# Substitutions in a minibinder against a SpoVT / AbrB like domain protein

The target is a SpoVT / AbrB like domain protein from Bacillaceae.

Target sequence: MYEIGTFPDKLTDTGLFCILNRTQSITIPIIIRDTLSLTAGDEVIVGLTSNSKELLIQKLIGQTLENIMIISNKGSIRIPEELMKTLYLKKGEVFHIYISIDESVILLKSKNYRA

Starting binder sequence: DALRRLGRRFQEADDYRERVRILAEEIAQIERESGDPELIDLLFDALAQLYVAFEDEDREEARRALRERLSPERLARLERYAERTQREEEEEEQ

In silico complex, binder last:
């Protein structure tokens, strides 16, 4: 399952962004990782929003059989190949970062979804 | 405040060539206004990541545009960060 069942109601625009690199990963800026208490080795679920147009990353609380990714020592999270294909992502894609502290959620919006 | 201004400008940008230019302008403006080193470092790291994403031909064009907005010290720093970032990406591919 690539969709998270509840879309966050209140997202804060961090004004920060990350870039899809050559290894199909994005690096979350450390200030955001500190704010959300994300550290290397933590497990996250990477999926799509309900409209299937944006990436949603949520800290794993509990147990699931969904696509789990591990935060690297540098704060990088690999994007599942299926989502790369579904969203037609290529290296160099820029994502604006929105967060919900209460729900421990990161929303990545590409420039194509700003308008 | 500066991050909010940046966010608004990014919403209007069409590609990351434009976003590179916007970041360079914001860094220069912050240097003139407050000189906040933590904010400048944050934006500069973001600028370096975008800069590394350019293909070689596009990077040369971006470099010329950045020379108009960045001090020589900042531009040299950008080049060093770009080399480090590319090396790290090559290691991740291994």
């Amino acid at each position: 399952m690539y969709e998270i069942g509840t879309f966050p109601d209140k997202l804060t625009d961090t004004g920060l962004f990350c870039i899809l690199n050559r290894t199909q990963s994005i690096t979350i800026p450390i200030i955001i990782r500190d704010t959300l208490s994300l550290t290397a080795g933590d497990e996250v679920i990477v999926g799509l929003t309900s409209n299937s147009k944006e990436l949603l990353i949520q800290k794993l609380i509990g147990q699931t059989l969904e696509n789990i990714m591990i935060i690297s020592n540098k704060g990088s999270i690999r994007i599942p190949e299926e989502l790369m294909k579904t969203l037609y992502l290529k290296k160099g894609e820029v994502f604006h970062i929105y967060i919900s502290i209460d729900e421990s959620v990161i929303l990545l919006k590409s420039k194509n979804y700003r308008a | 405040d500066a991050l909010r201004r940046l966010g608004r400008r990014f919403q209007e940008a069409d590609d990351y060539r434009e976003r590179v230019r916007i970041l360079a302008e914001e860094i220069a403006q912050i240097e003139r206004e407050s000189g906040d080193p933590e904010l400048i470092d944050l934006l500069f790291d973001a600028l370096a990541q975008l800069y590394v994403a350019f293909e070689d031909e596009d990077r040369e064009e971006a470099r010329r545009a950045l020379r108009e907005r960045l001090s020589p010290e900042r531009l040299a720093r950008l080049e060093r960060y770009a080399e480090r970032t590319q090396r790290e990406e090559e290691e991740e591919e291994q």

All structures here are models, and the effects on binding are computed estimates that no experiment has tested.

## The binder's helical surfaces

The starting binder is our first template, and the first candidate changes F to V at position 10, L to Y at 50, E to D at 88 and E to P at 89. Predicted binding is reduced, so the template stays. Neither design settles convincingly on the target, leaving no reliable contacts to compare. Proline could disturb helix 5, but its effect cannot be separated from the others.

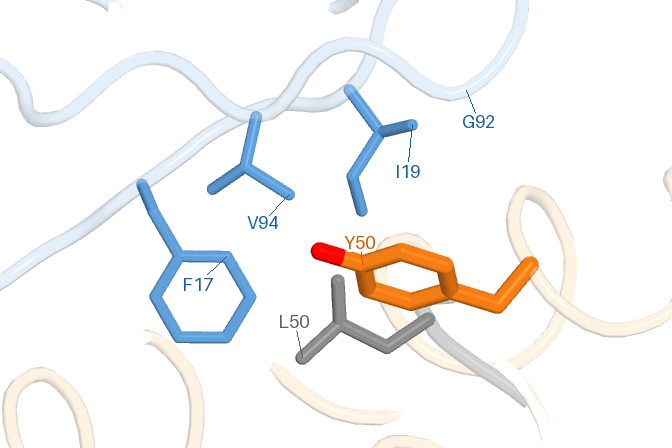
L to Y at position 50 with target F17, I19, G92 and V94; close-ups show the old side chain in gray, the new one in orange and target residues in blue. In every panel, a dashed line is a polar contact in that particular model; some don't hold up in repeat predictions, and the text doesn't count them.

Next come R to Q at position 19, E to Q at 90 and E to L at 92. Together they are predicted to be harmful and are dropped. They remove a positive charge from helix 2 and negative charges from helix 5, but the binder's placement is too uncertain for contacts to explain the loss.

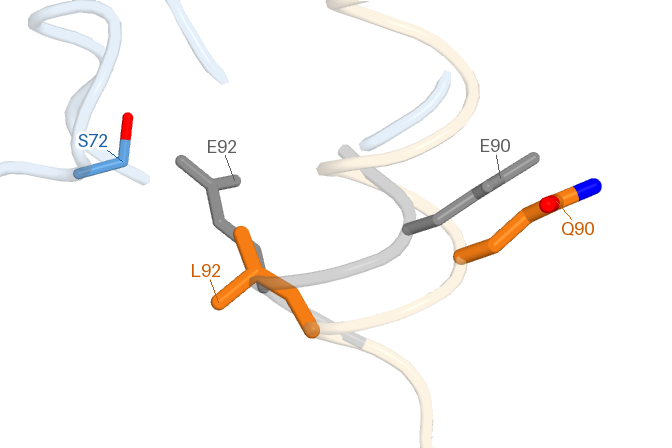
E to L at position 92 and E to Q at 90 near target S72, with the old binder laid onto the new pose.

L to A at position 23 leaves predicted binding essentially unchanged, and the template keeps its leucine. This trims a hydrophobic side chain on helix 2. Since neither version docks reliably, it says little about what the position could contribute to a formed interface.

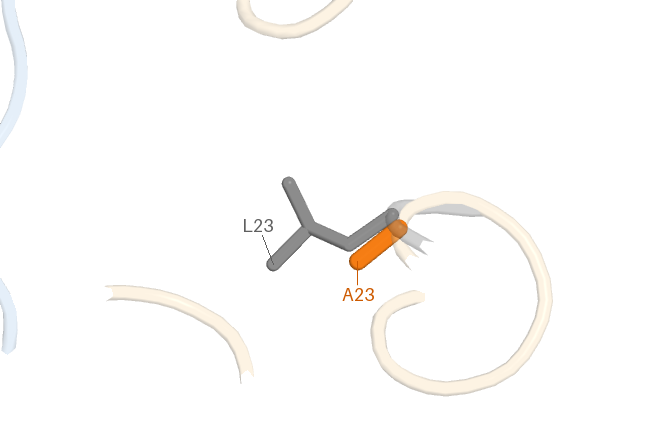
L to A at position 23, with the old binder laid onto the new pose and no target residue near enough to draw.

## Helix 3 and the helices around it

The next candidate substitutes A to Q at position 46, in helix 3. Computed binding goes up, and this becomes the template. Where the alanine design had no dependable placement, binder Q46 lies against target L16 and F17 and hydrogen-bonds to the F17 backbone. Glutamine plausibly suits this spot because its methylenes can cover hydrophobic surface while its amide satisfies an exposed backbone group on the target strand.

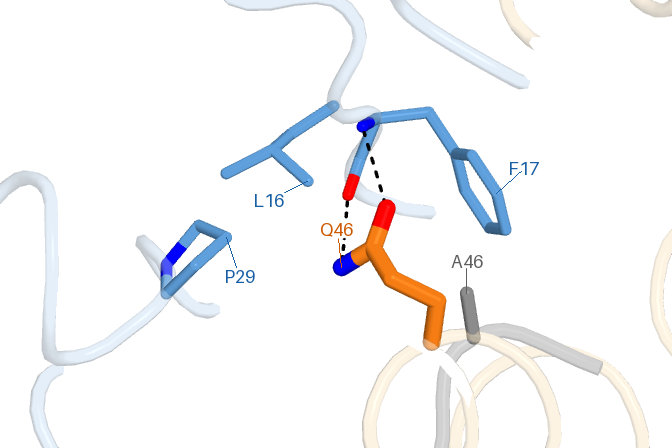
A to Q at position 46 with target L16, F17 and P29.

R to E at position 5, A to V at 65 and E to D at 90 are predicted to be advantageous as a set, and all are carried forward. Binder E90 had no lasting partner on the target, whereas D90 forms a salt bridge with target R22. The charge is the same, so the shorter side chain may simply position it better. Positions 5 and 65 have no consistent target contact before or after, although indirect contributions remain possible.

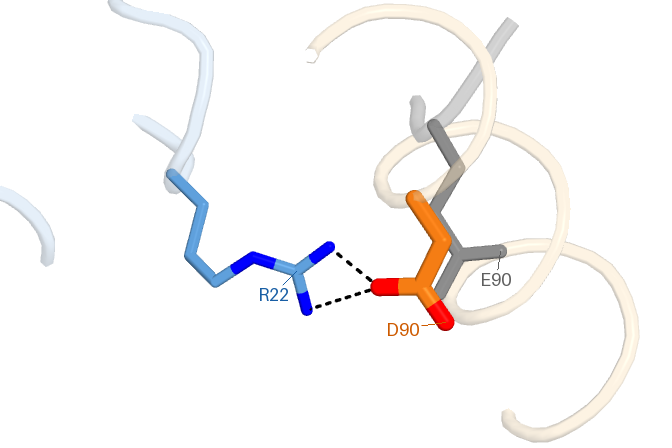
E to D at position 90 with target R22.

With A to G at position 13, L to A at 39 and Q to A at 46, predicted binding is sharply reduced, and the template stands. In the template, the backbone of binder A13 hydrogen-bonds to target K111, Q46 engages target L16 and F17, and L39 has no regular partner. The candidate no longer has a well-defined binding mode. Losing the glutamine is a plausible cause, but a looser loop or a less stable helix 3 could contribute.

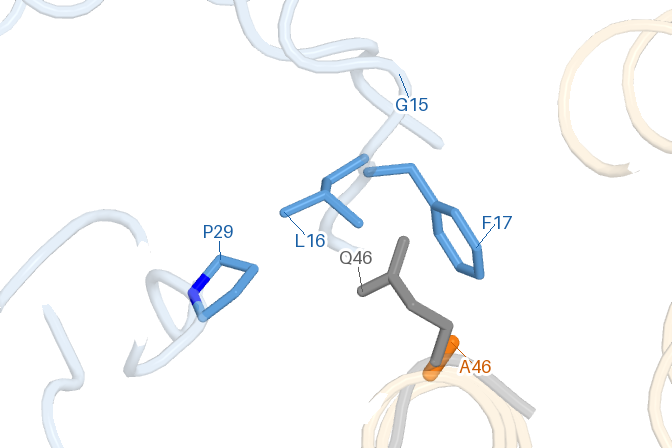
Q to A at position 46 with target G15, L16, F17 and P29.

F to T at position 10 with Q to S at 49 is predicted to be tolerated, without a gain, and is not adopted. Binder F10 rests against target F17 and H96, contacts that threonine gives up. Binder Q49 only grazes target F17, C18, I19 and T27, and serine still brushes F17 and I19. The aromatic packing looks important, yet it appears dispensable, at least alongside S49.

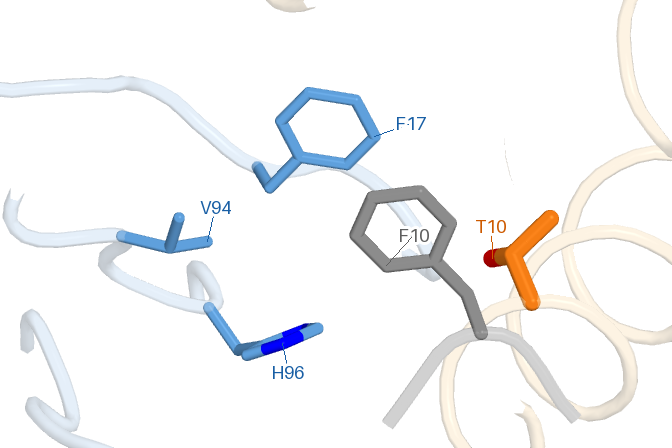
F to T at position 10 with target F17, V94 and H96.

Another candidate combines A to P at position 13, Y to F at 16, Q to A at 46 and E to L at 89. It is predicted to be severely damaging and is discarded. In the template, binder Y16 lies against target V94 and hydrogen-bonds to the G92 backbone. Binder E89 sits along target N21, R22 and T23, hydrogen-bonding to N21 and pairing with the charge of R22. The candidate removes the hydroxyl and carboxylate, constrains the loop near target K111 and loses the Q46 amide. Any of these could explain why it has no reliable placement.

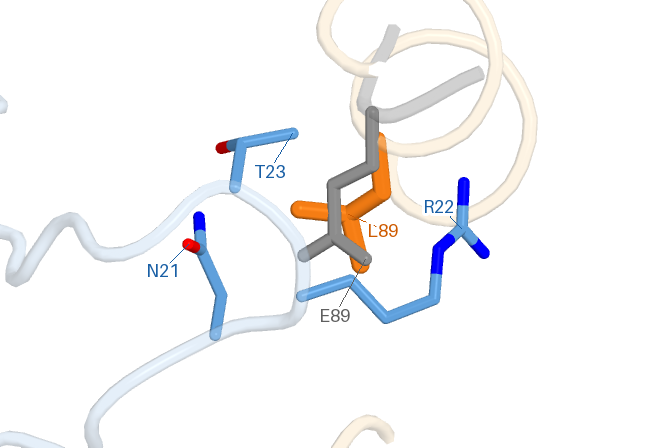
E to L at position 89 with target N21, R22 and T23, the candidate laid onto the template's pose.

Q to A at position 46 then appears alone. Computed binding goes down steeply, so glutamine stays. Alanine lacks both the reach to cover target L16 and F17 and the amide to bond with the F17 backbone, and the whole docking arrangement becomes uncertain. This substitution would suffice to explain the large losses in the earlier candidates containing it, though that does not clear their other substitutions.

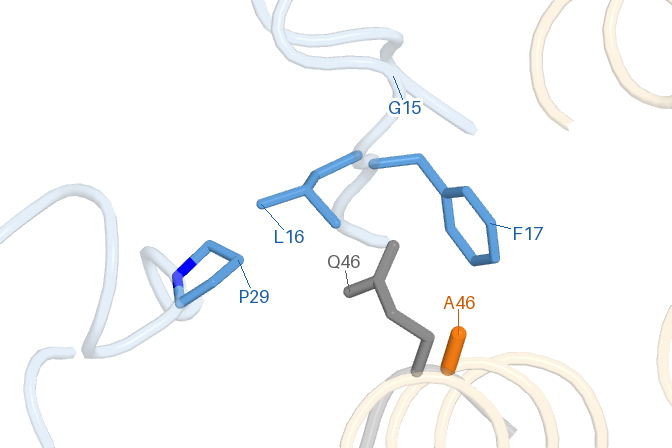
The single substitution Q to A at position 46, beside target G15, L16, F17 and P29.

G to L at position 7, A to G at 13 and E to L at 89 are predicted to be very harmful together, and none is kept. The binder loses its defined placement even with Q46 present. Binder G7 skims target G15, so leucine may crowd that approach. Glycine at 13 may loosen the loop that bonds to target K111, and leucine at 89 cannot replace the polar links to target N21 and R22. The blame cannot be divided, but Q46 alone seems insufficient to hold the interface.

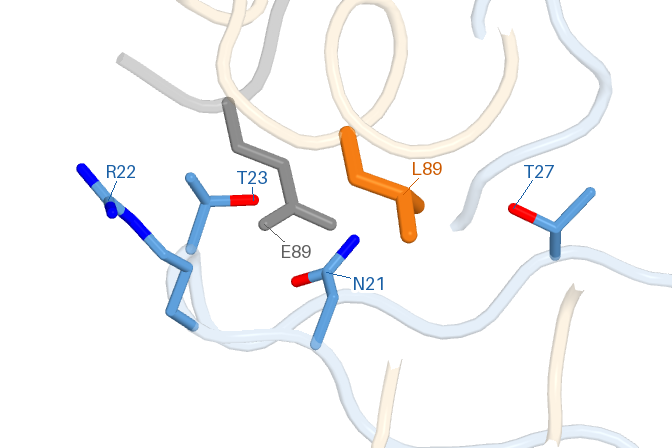
E to L at position 89 with target N21, R22, T23 and T27.

## The target's I19 strand and the interface rim

The following candidate carries R to Q at position 19, L to I at 43, R to H at 69 and Y to E at 81. Predicted binding is improved, giving a new template. Binder R19 had brushed target V94, H96 and K111, while glutamine makes no persistent contact, so the change may relieve repulsion from the lysine. The other substituted positions have no stable target contact in either design. Meanwhile, the unchanged binder Q49 gains a hydrogen bond to the backbone of target I19, suggesting a small adjustment in fit that no single substitution can claim.

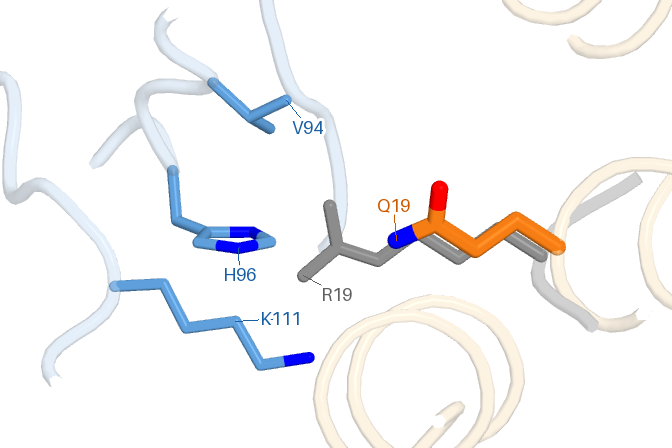
R to Q at binder position 19 with target V94, H96 and K111.

With Q to R at position 49 and A to Y at 53, computed binding goes down, and the template is retained. Binder Q49 had nestled against target C18 and I19 and bonded to the I19 backbone; arginine only grazes I19 and T27. Tyrosine at 53 keeps alanine's contact with target I19 and extends to N21 and G92. Perhaps the extra surface fails to repay the lost hydrogen bond, or the ring itself is too bulky here.

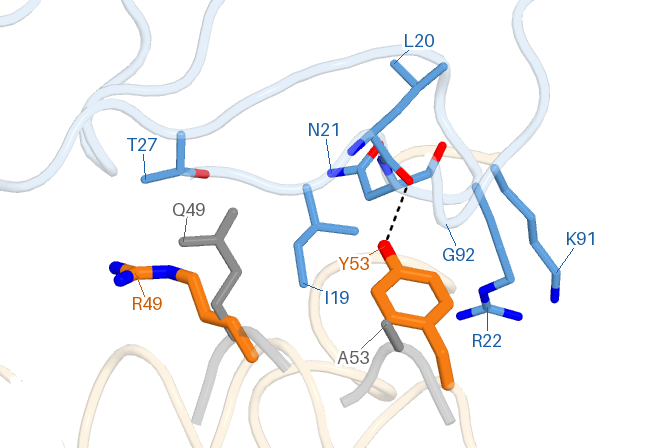
A to Y at position 53 and Q to R at 49, with target residues including I19, N21, T27 and G92.

R to E at position 84 is predicted to be harmless but brings no clear gain, so arginine remains. Neither side chain engages the target consistently, which probably explains the indifference to a charge reversal. Elsewhere, binder R4 comes to rest against target D13, without evident benefit.

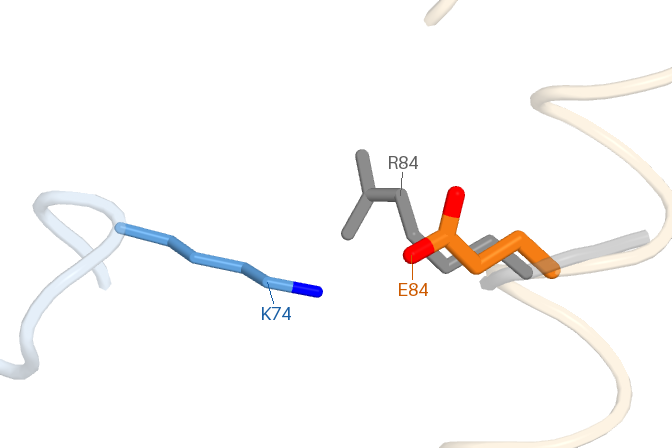
R to E at position 84 with target K74.

A to L at position 48 and Q to R at 86 are predicted to be helpful, and both enter the template. Binder Q86 made only glancing contact with target R22, whereas R86 hydrogen-bonds to it through the binder's backbone. That suggests a better seating of helix 5 more than a need for positive charge. Position 48 has no sustained target contact either way, and binder L50 loses its packing with target F17. Either substitution could be behind the net gain.

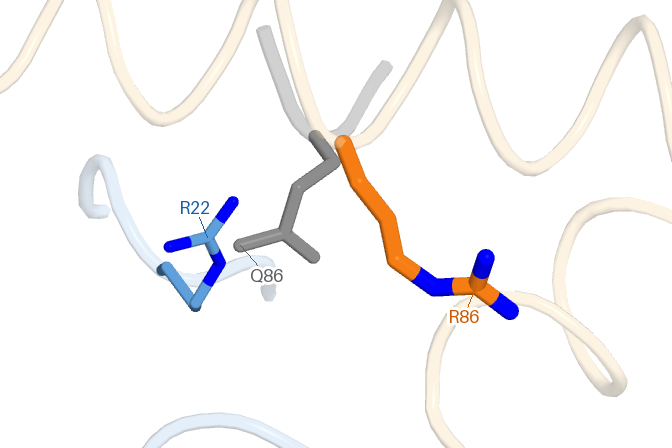
Q to R at position 86 with target R22.

Next are Y to V at position 16, V to T at 20, Q to R at 29 and F to M at 54. Computed binding goes up, and the set is carried forward. None of these positions holds a target contact before or after, including binder Y16, whose earlier interactions have already lapsed. The contacts do not explain this improvement.

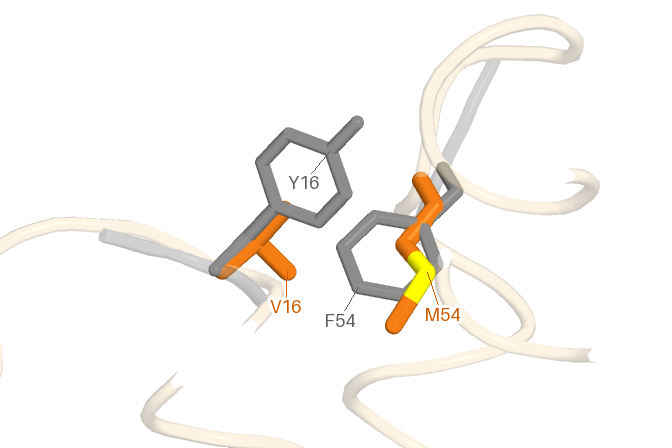
F to M at position 54 and Y to V at 16, with no target residue close enough to draw.

R to E at position 4, Q to E at 11, Q to D at 49 and L to Y at 50 are predicted to be damaging and are not kept. Position 4 only skims the target loop around D13 and G15 in both designs. Binder E11 preserves the packing with target H96 and adds a bond from its own backbone to K111, while Y50, like leucine, leans on target I19. The clearest loss is at 49, where aspartate merely brushes target C18, I19 and T27. Shorter than glutamine and lacking its donor group, it makes no bond to the I19 backbone, a plausible but unisolated cause.

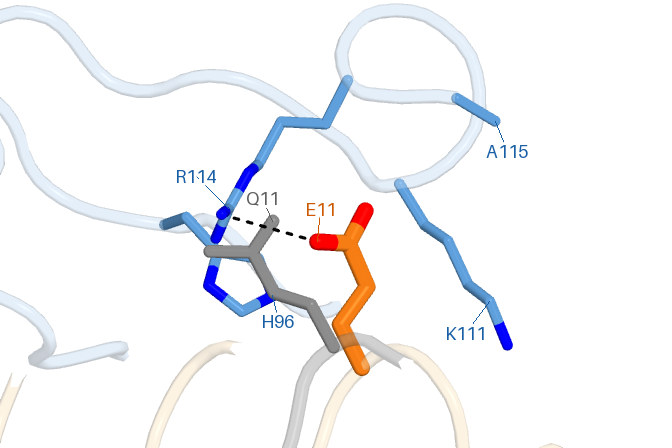
Q to E at position 11 with target H96, K111, R114 and A115.

## The whole interface

The best design is the template that took in V16, T20, R29 and M54. It also carries E5, Q19, I43, Q46, L48, V65, H69, E81, R86 and D90. Its predicted binding is greatly improved over the start, and its interface is modeled with confidence.

Final binder sequence: DALRELGRRFQEADDVREQTRILAEEIARIERESGDPELIDLIFDQLLQLYVAMEDEDREEARRVLREHLSPERLARLEREAERTRREEDEEEQ

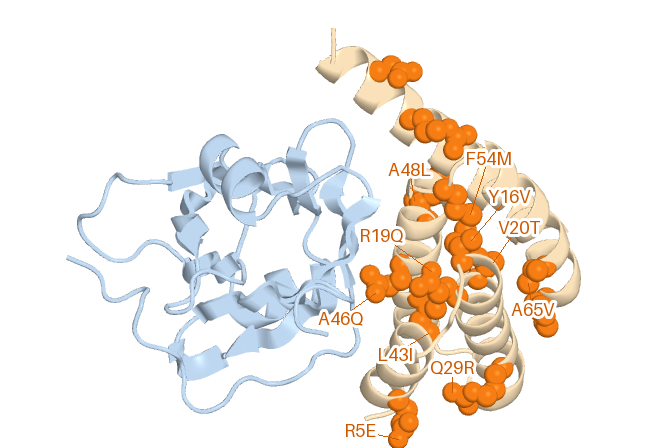
The final complex, with the target in pale blue, the binder in pale orange and side chains that differ from the start as orange spheres.

The predictions favor a helix that offers glutamine amides to the backbone of the target's F17 to I19 strand. Binder Q46 has the strongest support, having been changed alone in both directions. Q49 appears useful once its bond to target I19 forms, though it was only changed in combinations. Hydrophobic side chains surround these bonds: binder L3 and L42 meet target L16, L23 meets F17, and L50 and A53 meet I19. At the edge, binder F10 and Q11 lie against target H96, although F10 seems replaceable, and the A13 backbone bonds to target K111.

The models also favor an acidic end to helix 5. Binder E89, D90 and E93 form salt bridges with target R22, which also bonds to the backbone of binder R86. Binder E88 pairs with target K74, and E92 hydrogen-bonds to target T23.

Above all, the predictions argue against alanine at position 46. With less certainty, because these substitutions came in groups, they disfavor arginine or aspartate at 49, tyrosine at 50 or 53, bulk at 7, glycine or proline at 13, and loss of the carboxylate at 89.